# Substitutions in an antibody Fv against a lumazine-binding protein

A lone tryptophan marks the site considered here on a lumazine-binding protein from Alphaproteobacteria. It lies on a strand, in a surface that combines hydrophobic side chains with several aspartates and arginines. The structures described are computed, and every change in binding is a prediction rather than a measurement.

Target sequence: MALDISHAPAGLTQAVTRYFDALYFCDTDLLQRVFHPAASLFDADDGRIFADPISCYHDTILRRSPPAALNAPREDEILFVDLLSDAAATVKVRVRIHNNRFSDHLMFAHDGSEWRIVAKLWHLDEVAADA

Starting Fv: VH: QITLKESGPTLVKPTQTLTLTCTVSGFDLKIRDLNWIRQPPGKALEWLGVIITEKLAYYNAAFMSRLTITKDNSKNQVVLTMNNMDPVDTATYYCARTGVRLDNGALDYWGQGTLVTVSS VL: DIQMTQSPSSLSASVGDRVTITCKASQDIYSAVAWYQQKPGKAPKLLIYDAKRLETGVPDRFSGSGYGTDFTFTISSLQPEDIATYFCQQALSYPLTFGQGTKLEIK

In silico complex, binder last:
Amino acid sequence: MALDISHAPAGLTQAVTRYFDALYFCDTDLLQRVFHPAASLFDADDGRIFADPISCYHDTILRRSPPAALNAPREDEILFVDLLSDAAATVKVRVRIHNNRFSDHLMFAHDGSEWRIVAKLWHLDEVAADA
Amino acid sequence: QITLKESGPTLVKPTQTLTLTCTVSGFDLKIRDLNWIRQPPGKALEWLGVIITEKLAYYNAAFMSRLTITKDNSKNQVVLTMNNMDPVDTATYYCARTGVRLDNGALDYWGQGTLVTVSS
Amino acid sequence: DIQMTQSPSSLSASVGDRVTITCKASQDIYSAVAWYQQKPGKAPKLLIYDAKRLETGVPDRFSGSGYGTDFTFTISSLQPEDIATYFCQQALSYPLTFGQGTKLEIK
């Protein structure tokens, strides 16, 4: 069953697109626009919870070989949008970075001008085996 | 608890094929990359290669003509095969897991290592 | 291939001393460096990744810094159990490459 995102604010879906583009092109300017500077990224692995400030992710994106430069497959998908209000939402997405397929829960807040990610919880779902 | 353990036949003769198995537990091998690294006695560590998926591996160019790494996700095993062994290949061989965090190639868990002796 | 040049190759220090080991990359690797401790007869143990991030369970007397090509590993107050060989590793691209190691002894 495909998720109906027709009720999502247009600004929210635009912010998610910037997030996808930031990752595909390794565009740190887009990354800084879509993430709040106090944002943190979280994952649970090996029985532990890891927390990384956005500045660590900025450095990761800066050094990464962009998927776009290698013409890597692009598999961006919005799976779920849950609005708490006209200024707060959680968005679940799938994204492919090279051979890694991730699921992200992106927590967004609106500052009066733009939607920004204030927290990301991510999980590596699988590693693609295609050529 | 995360563990990696290298198998050991520890003695091979020159020209023979080395086969080492790394058995893992405590994590999902389907989504983690495993590396083979060796350390000749008294020398620096030397990366041999990495297996990413059952179909995708990268090898150190110095060894790629005689090296194969395979991954069997259902058995939680990664296998190193190195043909035409020579006494200079005598070393401790390690398997080690790549950390996924921050997209770096740091090796967060290592097996205990297995000594491979190539006797003439 | 990216070469990692580590110095010094050996070091002798007293308990409580501040110990510094350096590593130079032959090209820009940003923050993609890891530091390992290897005790005799044992597998290497990851201490630091991404230049400055402490691996879980590693004492905070260990630290790392640097960006680009020049990296520093520091033990702020040397303890008897820190006797080991320490080495850096570039974590940017294949083939992964290691420094030759620094043998640390207590005098």
């Amino acid at each position: 069953m495909a998720l109906d995102i027709s009720h999502a604010p247009a600004g929210l879906t635009q912010a998610v697109t910037r997030y996808f583009d930031a990752l595909y092109f390794c565009d740190t300017d887009l990354l800084q626009r879509v993430f709040h500077p106090a944002a943190s990224l979280f994952d649970a692995d090996d029985g532990r919870i890891f927390a990384d400030p956005i500045s660590c992710y900025h450095d990761t994106i800066l050094r990464r070989s962009p998927p776009a430069a290698l013409n890597a497959p692009r598999e961006d998908e919005i799976l779920f949008v849950d609005l708490l209000s006209d200024a707060a939402a959680t968005v679940k997405v799938r994204v492919r970075i090279h051979n890694n397929r991730f699921s992200d829960h992106l927590m967004f807040a609106h500052d009066g001008s733009e939607w920004r990610i204030v927290a990301k919880l991510w999980h590596l779902d699988e590693v693609a085996a295609d050529a | 608890q995360i563990t990696l353990k290298e198998s050991g036949p520890t003695l091979v003769k020159p020209t023979q094929t080395l086969t080492l198995t790394c058995t893992v537990s405590g994590f999902d091998l389907k989504i983690r990359d495993l590396n083979w690294i060796r350390q000749p006695p008294g020398k620096a560590l030397e990366w041999l290669g990495v297996i990413i998926t059952e179909k995708l591996a990268y090898y150190n160019a110095a060894f790629m003509s005689r090296l194969t790494i395979t991954k069997d996700n259902s058995k939680n095993q990664v296998v190193l095969t190195m043909n035409n062994m020579d006494p200079v290949d005598t070393a401790t061989y390690y398997c080690a897991r790549t950390g996924v965090r921050l997209d770096n190639g740091a090796l967060d868990y290592w097996g205990q290592g297995t000594l491979v002796t190539v006797s003439s | 291939d990216i070469q990692m040049t580590q110095s010094p190759s050996s070091l002798s220090a007293s308990v409580g001393d501040r110990v510094t080991i350096t590593c130079k990359a032959s090209q820009d690797i940003y923050s993609a460096v890891a530091w390992y401790q290897q005790k005799p007869g044992k597998a290497p143990k990851l201490l630091i990744y991404d230049a400055k991030r402490l691996e879980t369970g590693v004492p905070d007397r260990f630290s790392g810094s640097g960006y680009g090509t020049d990296f520093t590993f520091t033990i702020s107050s040397l303890q008897p159990e820190d006797i080991a060989t320490y080495f850096c590793q570039q974590a940017l691209s294949y083939p992964l490459t290691f420094g030759q190691g620094t043998k640390l002894e207590i005098k």

Numbering runs sequentially along each chain. Binder residues are labelled heavy or light, and all others belong to the target.

In the starting model, heavy CDR-H3 reaches from that tryptophan, W122, to the helix bearing R63, which the light chain also engages. Heavy-chain arginines pair with D43, D45 and D46. Each mutant is made from, and compared with, the working design, meaning the best one so far.

## Heavy I31L, R101M and D103E

Heavy I31 in CDR-H1 rests against L124, E126 and V127. In CDR-H3, heavy R101 pairs with D43 and lies against F50, while heavy D103 touches T60 and pairs with R64. The predicted affinity of the triple mutant, set against the starting design, comes out behind. No reliable pose emerges. Methionine cannot keep the salt bridge to D43, a plausible cost, although the three effects cannot be separated.

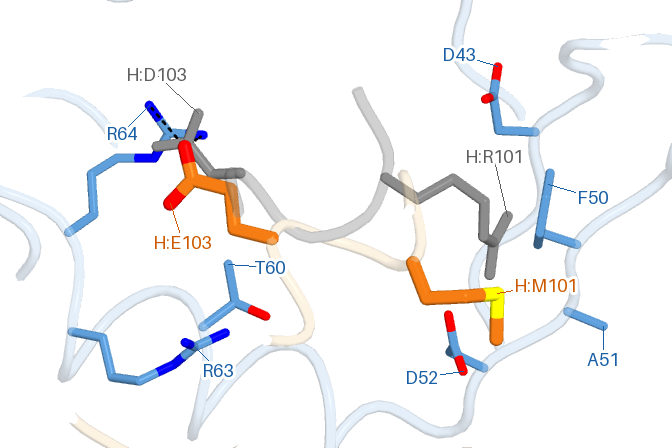
Heavy R101M and D103E near target D43, F50, T60 and R64, with old side chains gray, new ones orange and target residues blue. Throughout, dashed lines are the polar contacts of just the one model drawn; the text counts only contacts that most of the models share.

## Heavy T53Y with light D50P and R53T

Heavy T53 in CDR-H2 grazes V127 and A128. In CDR-L2, light D50 forms a salt bridge with R63, and light R53 pairs with D52 and touches C56. Following these substitutions, predicted binding is reduced. The complex cannot be modelled with confidence, but removing both complementary charges may be responsible, and proline could also distort the loop.

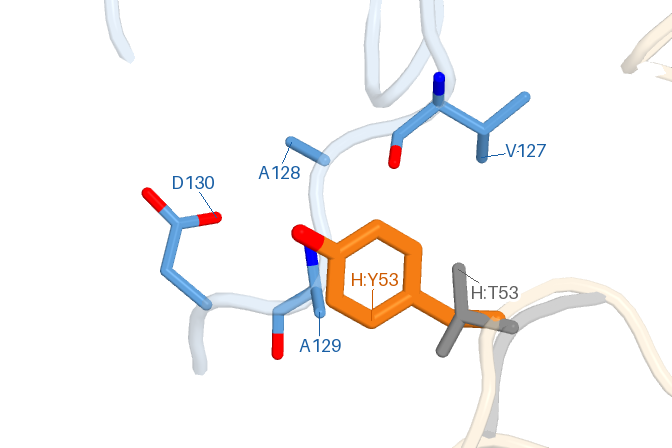
Heavy T53Y, laid onto the earlier design's pose, beside target V127, A128 and A129.

## Light K52R

Light K52 in CDR-L2 has no stable contact with the target. With arginine installed, the Fv is expected to prove a superior binder. Light R52 forms a salt bridge with D59 on the helix, probably because its longer, forked side chain reaches a carboxylate that lysine does not. Elsewhere, heavy L102 meets Y57, heavy Y109 hydrogen-bonds to D46, and heavy D108 is no longer close to the like charge of D46. The substitution is carried forward.

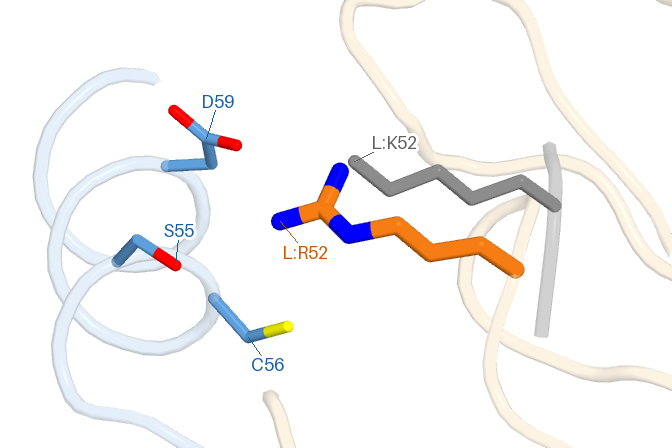
Light K52R with target S55, C56 and D59.

## Heavy T53M, V100W and N104W

Heavy T53 skims V127 and A128, while in CDR-H3 heavy V100 sits against W122 and heavy N104 brushes R63. Should these substitutions be adopted, the target is predicted to be held far more weakly. There is no trustworthy pose to inspect. Two added tryptophans may overcrowd the loop, though no single substitution can be blamed.

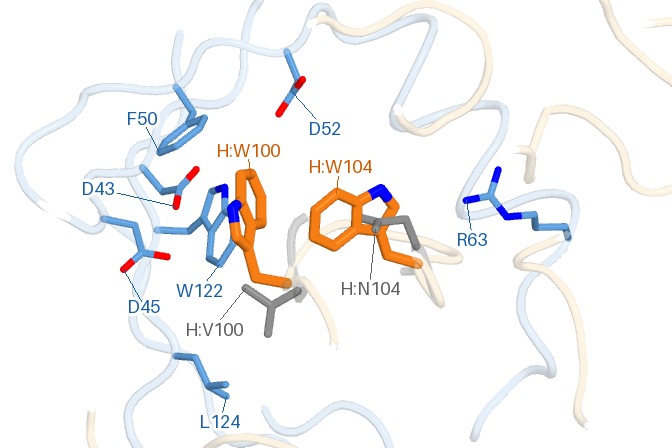
Heavy V100W and N104W, superimposed on the earlier design's pose, with target F50, R63, W122 and L124.

## Heavy D33Y

Heavy D33 in CDR-H1 makes no lasting contact. The computed affinity of the tyrosine mutant comes out ahead of the working design. Heavy Y33 hydrogen-bonds to N100 and lies against V127, suggesting that a ring with a polar tip suits this mixed patch better than a short acid. Heavy T53 also meets A129. Against this, heavy I31 loses V127, heavy R97 loses D45, heavy L102 loses Y57, and heavy D108 again approaches D46. The tyrosine is kept.

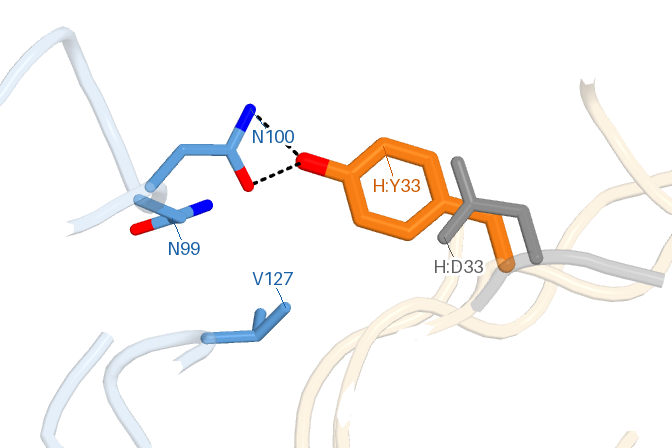
Heavy D33Y with target N99, N100 and V127.

## Light E55D

Light E55 in CDR-L2 has no steady partner on the target. Following its shortening to aspartate, modelled binding is essentially unaltered. Light D55 does form a salt bridge with R48, but the pairing may only just repay the cost of shedding water. The working design stays as it is.

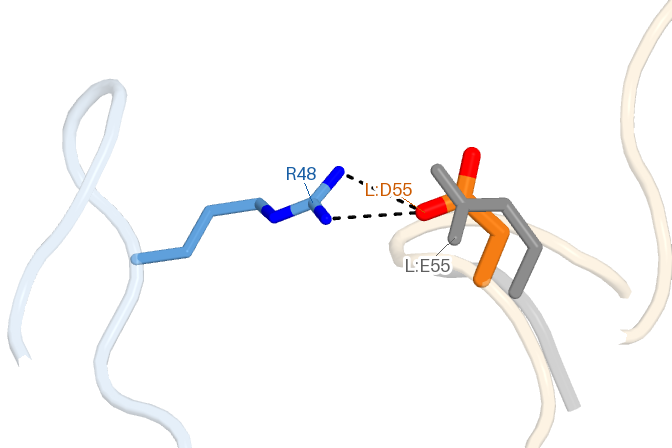
Light E55D beside target R48.

## Heavy D103E

Heavy D103 pairs with R64 in a target loop. With glutamate installed, the Fv is predicted to be a roughly equivalent binder. Heavy E103 makes the same salt bridge, so either acid apparently spans the gap. The substitution is not taken up here.

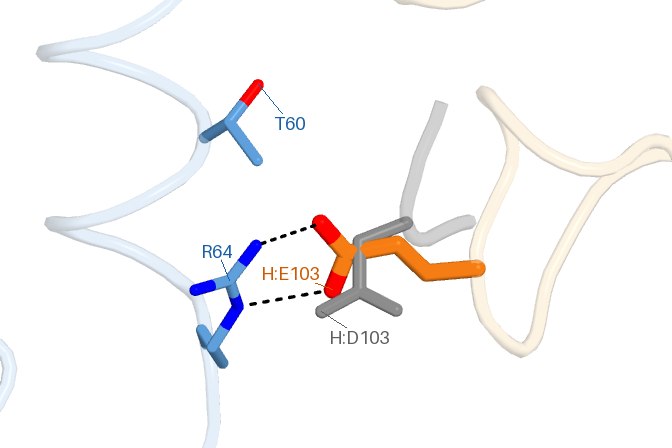
Heavy D103E with target T60 and R64.

## Heavy G99S and D103E with light E55D

Heavy G99 in CDR-H3 and light E55 lack stable contacts, while heavy D103 pairs with R64. Should all three substitutions be adopted, the target is expected to be held far more tightly.

Heavy E103 keeps R64, touches T60 and adds a backbone hydrogen bond with R63, and light D55 pairs with R48. Heavy R97 switches from D46 to D45, heavy R101 and L102 gain packing against D52 and Y57 respectively, and heavy D108 leaves the vicinity of D46. Heavy S99 itself has no steady contact. Since each acidic substitution is neutral alone, the gain may come from serine restraining the loop, or from the substitutions acting together. All three enter the working design.

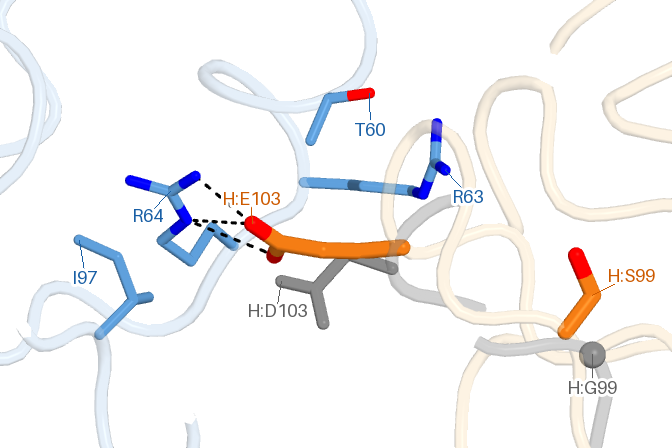
Heavy D103E and G99S with target T60, R63, R64 and I97.

## Heavy Y33F and N104I with light D50E

Heavy Y33 engages N100 and V127, heavy N104 grazes R63, and light D50 pairs with that same arginine. The predicted affinity of this mutant falls behind that of the working design. Heavy F33 retains V127 but loses the hydrogen bond, heavy I104 finds no stable partner, and light E50 keeps its salt bridge. Heavy V100 also leaves W122, and the heavy-chain arginines rearrange their pairings. The missing hydroxyl and the lost packing may both contribute, though neither is isolated.

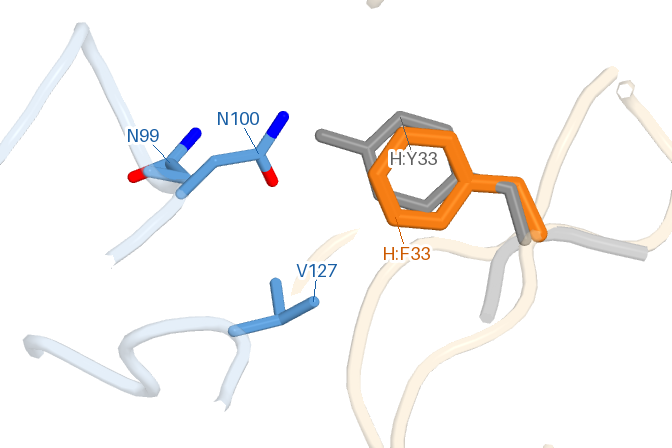
Heavy Y33F with target N99, N100 and V127.

## Heavy A106D

Heavy A106 in CDR-H3 makes no consistent contact with the target. Following its replacement by aspartate, predicted binding is greatly reduced. The aspartate has no partner either, so direct contacts do not explain the result. However, heavy R101 loses its packing on D52 while gaining a salt bridge to D45, heavy L102 leaves Y57, and heavy E103 loses its backbone bond with R63. A charge here probably disturbs the loop's shape.

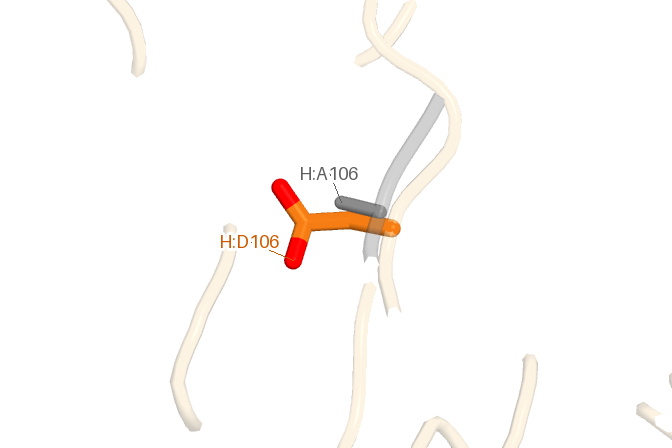
Heavy A106D, with no target residue near enough to be drawn.

## Heavy R97G

Heavy R97, at the base of CDR-H3, forms a salt bridge with D45. With glycine installed, the Fv is expected to prove a markedly inferior binder. The bridge disappears and the pose shifts, parting heavy I31 from E126 and costing heavy R101 and L102 their packing on D52. The arginine likely both offsets the acidic patch and supports the loop.

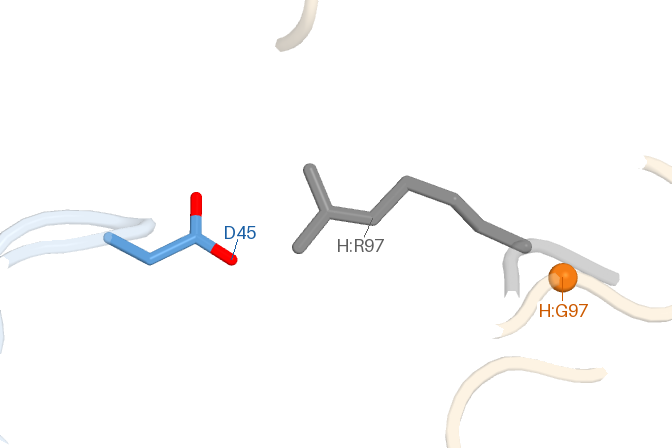
Heavy R97G beside target D45.

## Heavy K30V, Y33E and N104Y

Heavy K30 in CDR-H1 and heavy N104 make only glancing contact, with V127 and R63 respectively, whereas heavy Y33 bonds to N100 and rests on V127. Should these substitutions be adopted, the modelled hold on the target will be far weaker. No dependable pose is obtained. Trading the tyrosine ring for an acid is a reasonable suspect, given the earlier advantage of tyrosine over aspartate, but the other changes may share the cost.

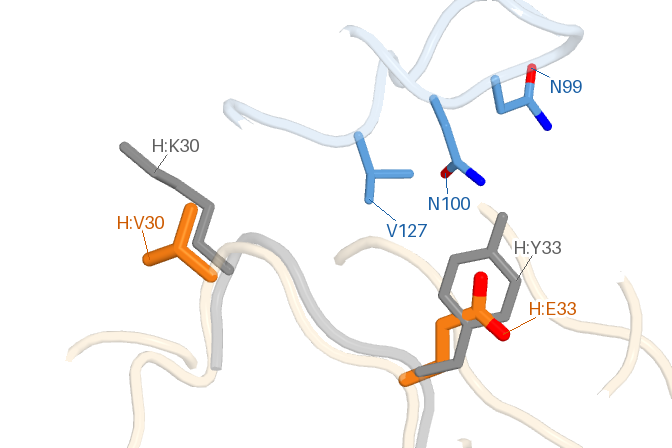
Heavy Y33E and K30V with target N99, N100 and V127.

## Light S31T

Light S31 in CDR-L1 hydrogen-bonds to R63. The computed affinity of the threonine mutant, set against the working design, comes out about even. Light T31 preserves the bond and adds contact with D59. The shared hydroxyl seems to matter more than the extra methyl group, and serine stays.

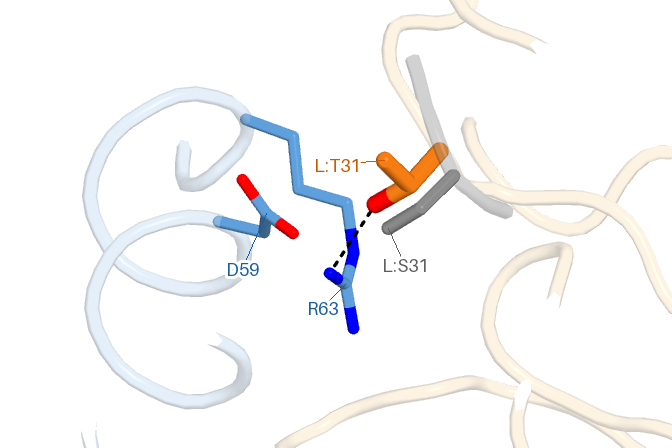
Light S31T with target D59 and R63.

## Heavy L56E

Heavy L56 in CDR-H2 only just reaches N99. Following the change to glutamate, predicted binding is much the same. Heavy E56 hydrogen-bonds to N99, but at the rim of the interface such a bond probably just replaces one to water. Leucine is retained.

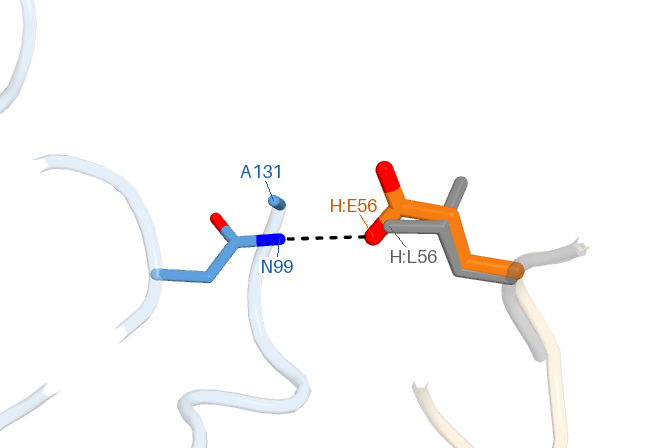
Heavy L56E with target N99 and A131.

## Heavy L56N

The same leucine, in marginal contact with N99, now becomes asparagine. With this installed, the Fv is expected to be a comparable binder. Heavy N56 also merely brushes N99, while heavy I31 gains contact with L124. The position appears tolerant, and the working design is unchanged.

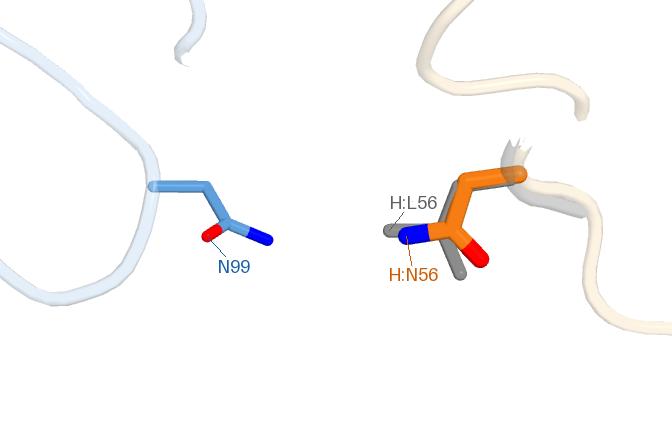
Heavy L56N beside target N99.

## Heavy R101N

Heavy R101 lies against D43, F50, D52 and W122, and forms a salt bridge with D43. Should asparagine be adopted, the target is predicted to be held far more weakly. Heavy N101 scarcely reaches W122, heavy L102 loses D52 and C56, and the charges around D45 and D46 rearrange. A short, neutral side chain presumably supplies neither the reach nor the charge that this aromatic and acidic patch favors.

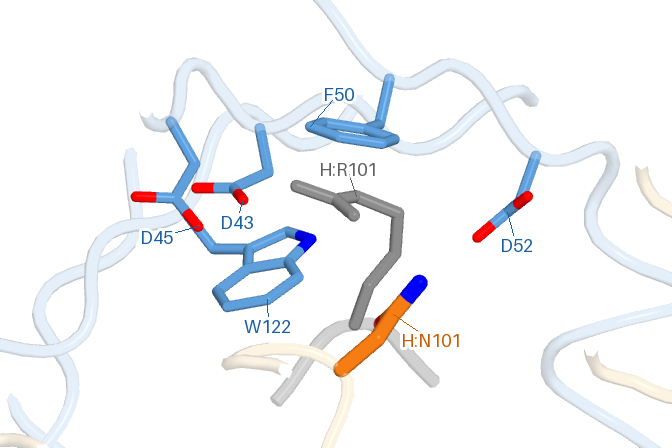
Heavy R101N with target D43, D45, F50, D52 and W122.

## The resulting design and what the target favors

The best design carries heavy D33Y, G99S and D103E with light K52R and E55D. It is predicted to bind far better than the starting Fv, with a confidently modelled interface.

Final Fv: VH: QITLKESGPTLVKPTQTLTLTCTVSGFDLKIRYLNWIRQPPGKALEWLGVIITEKLAYYNAAFMSRLTITKDNSKNQVVLTMNNMDPVDTATYYCARTSVRLENGALDYWGQGTLVTVSS VL: DIQMTQSPSSLSASVGDRVTITCKASQDIYSAVAWYQQKPGKAPKLLIYDARRLDTGVPDRFSGSGYGTDFTFTISSLQPEDIATYFCQQALSYPLTFGQGTKLEIK

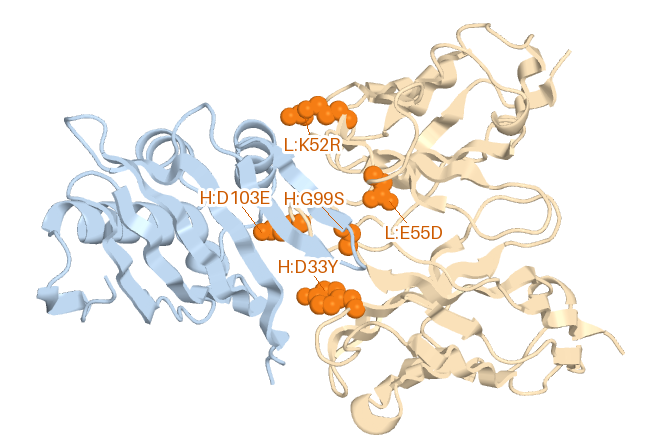
The final complex, with the target pale blue, the binder pale orange and side chains that differ from the start as orange spheres.

The predictions favor an interface centred on CDR-H3, with arginine at heavy 97 and 101 facing D45 and D43, and an acid at heavy 103 facing R64. Aliphatic side chains supply packing, heavy V100 against F102, W122 and L124, and heavy L102 against the helix. To one side, tyrosine at heavy 33 serves both N100 and V127. The favored light chain answers charge with charge: light R52 and R53 meet target D59 and D52, while light D50 and D55 meet target R63 and R48. Serine at heavy 99 is supported only in company with heavy E103 and light D55.

The predictions disfavor replacing either CDR-H3 arginine with a small neutral residue, or placing an acid at heavy 106. Less certainly, since the substitutions come in groups, they disfavor bulky aromatics at heavy 100 and 104 and the removal of CDR-L2 charges. An extra contact at heavy 56 or light 31 brings no clear predicted gain by itself.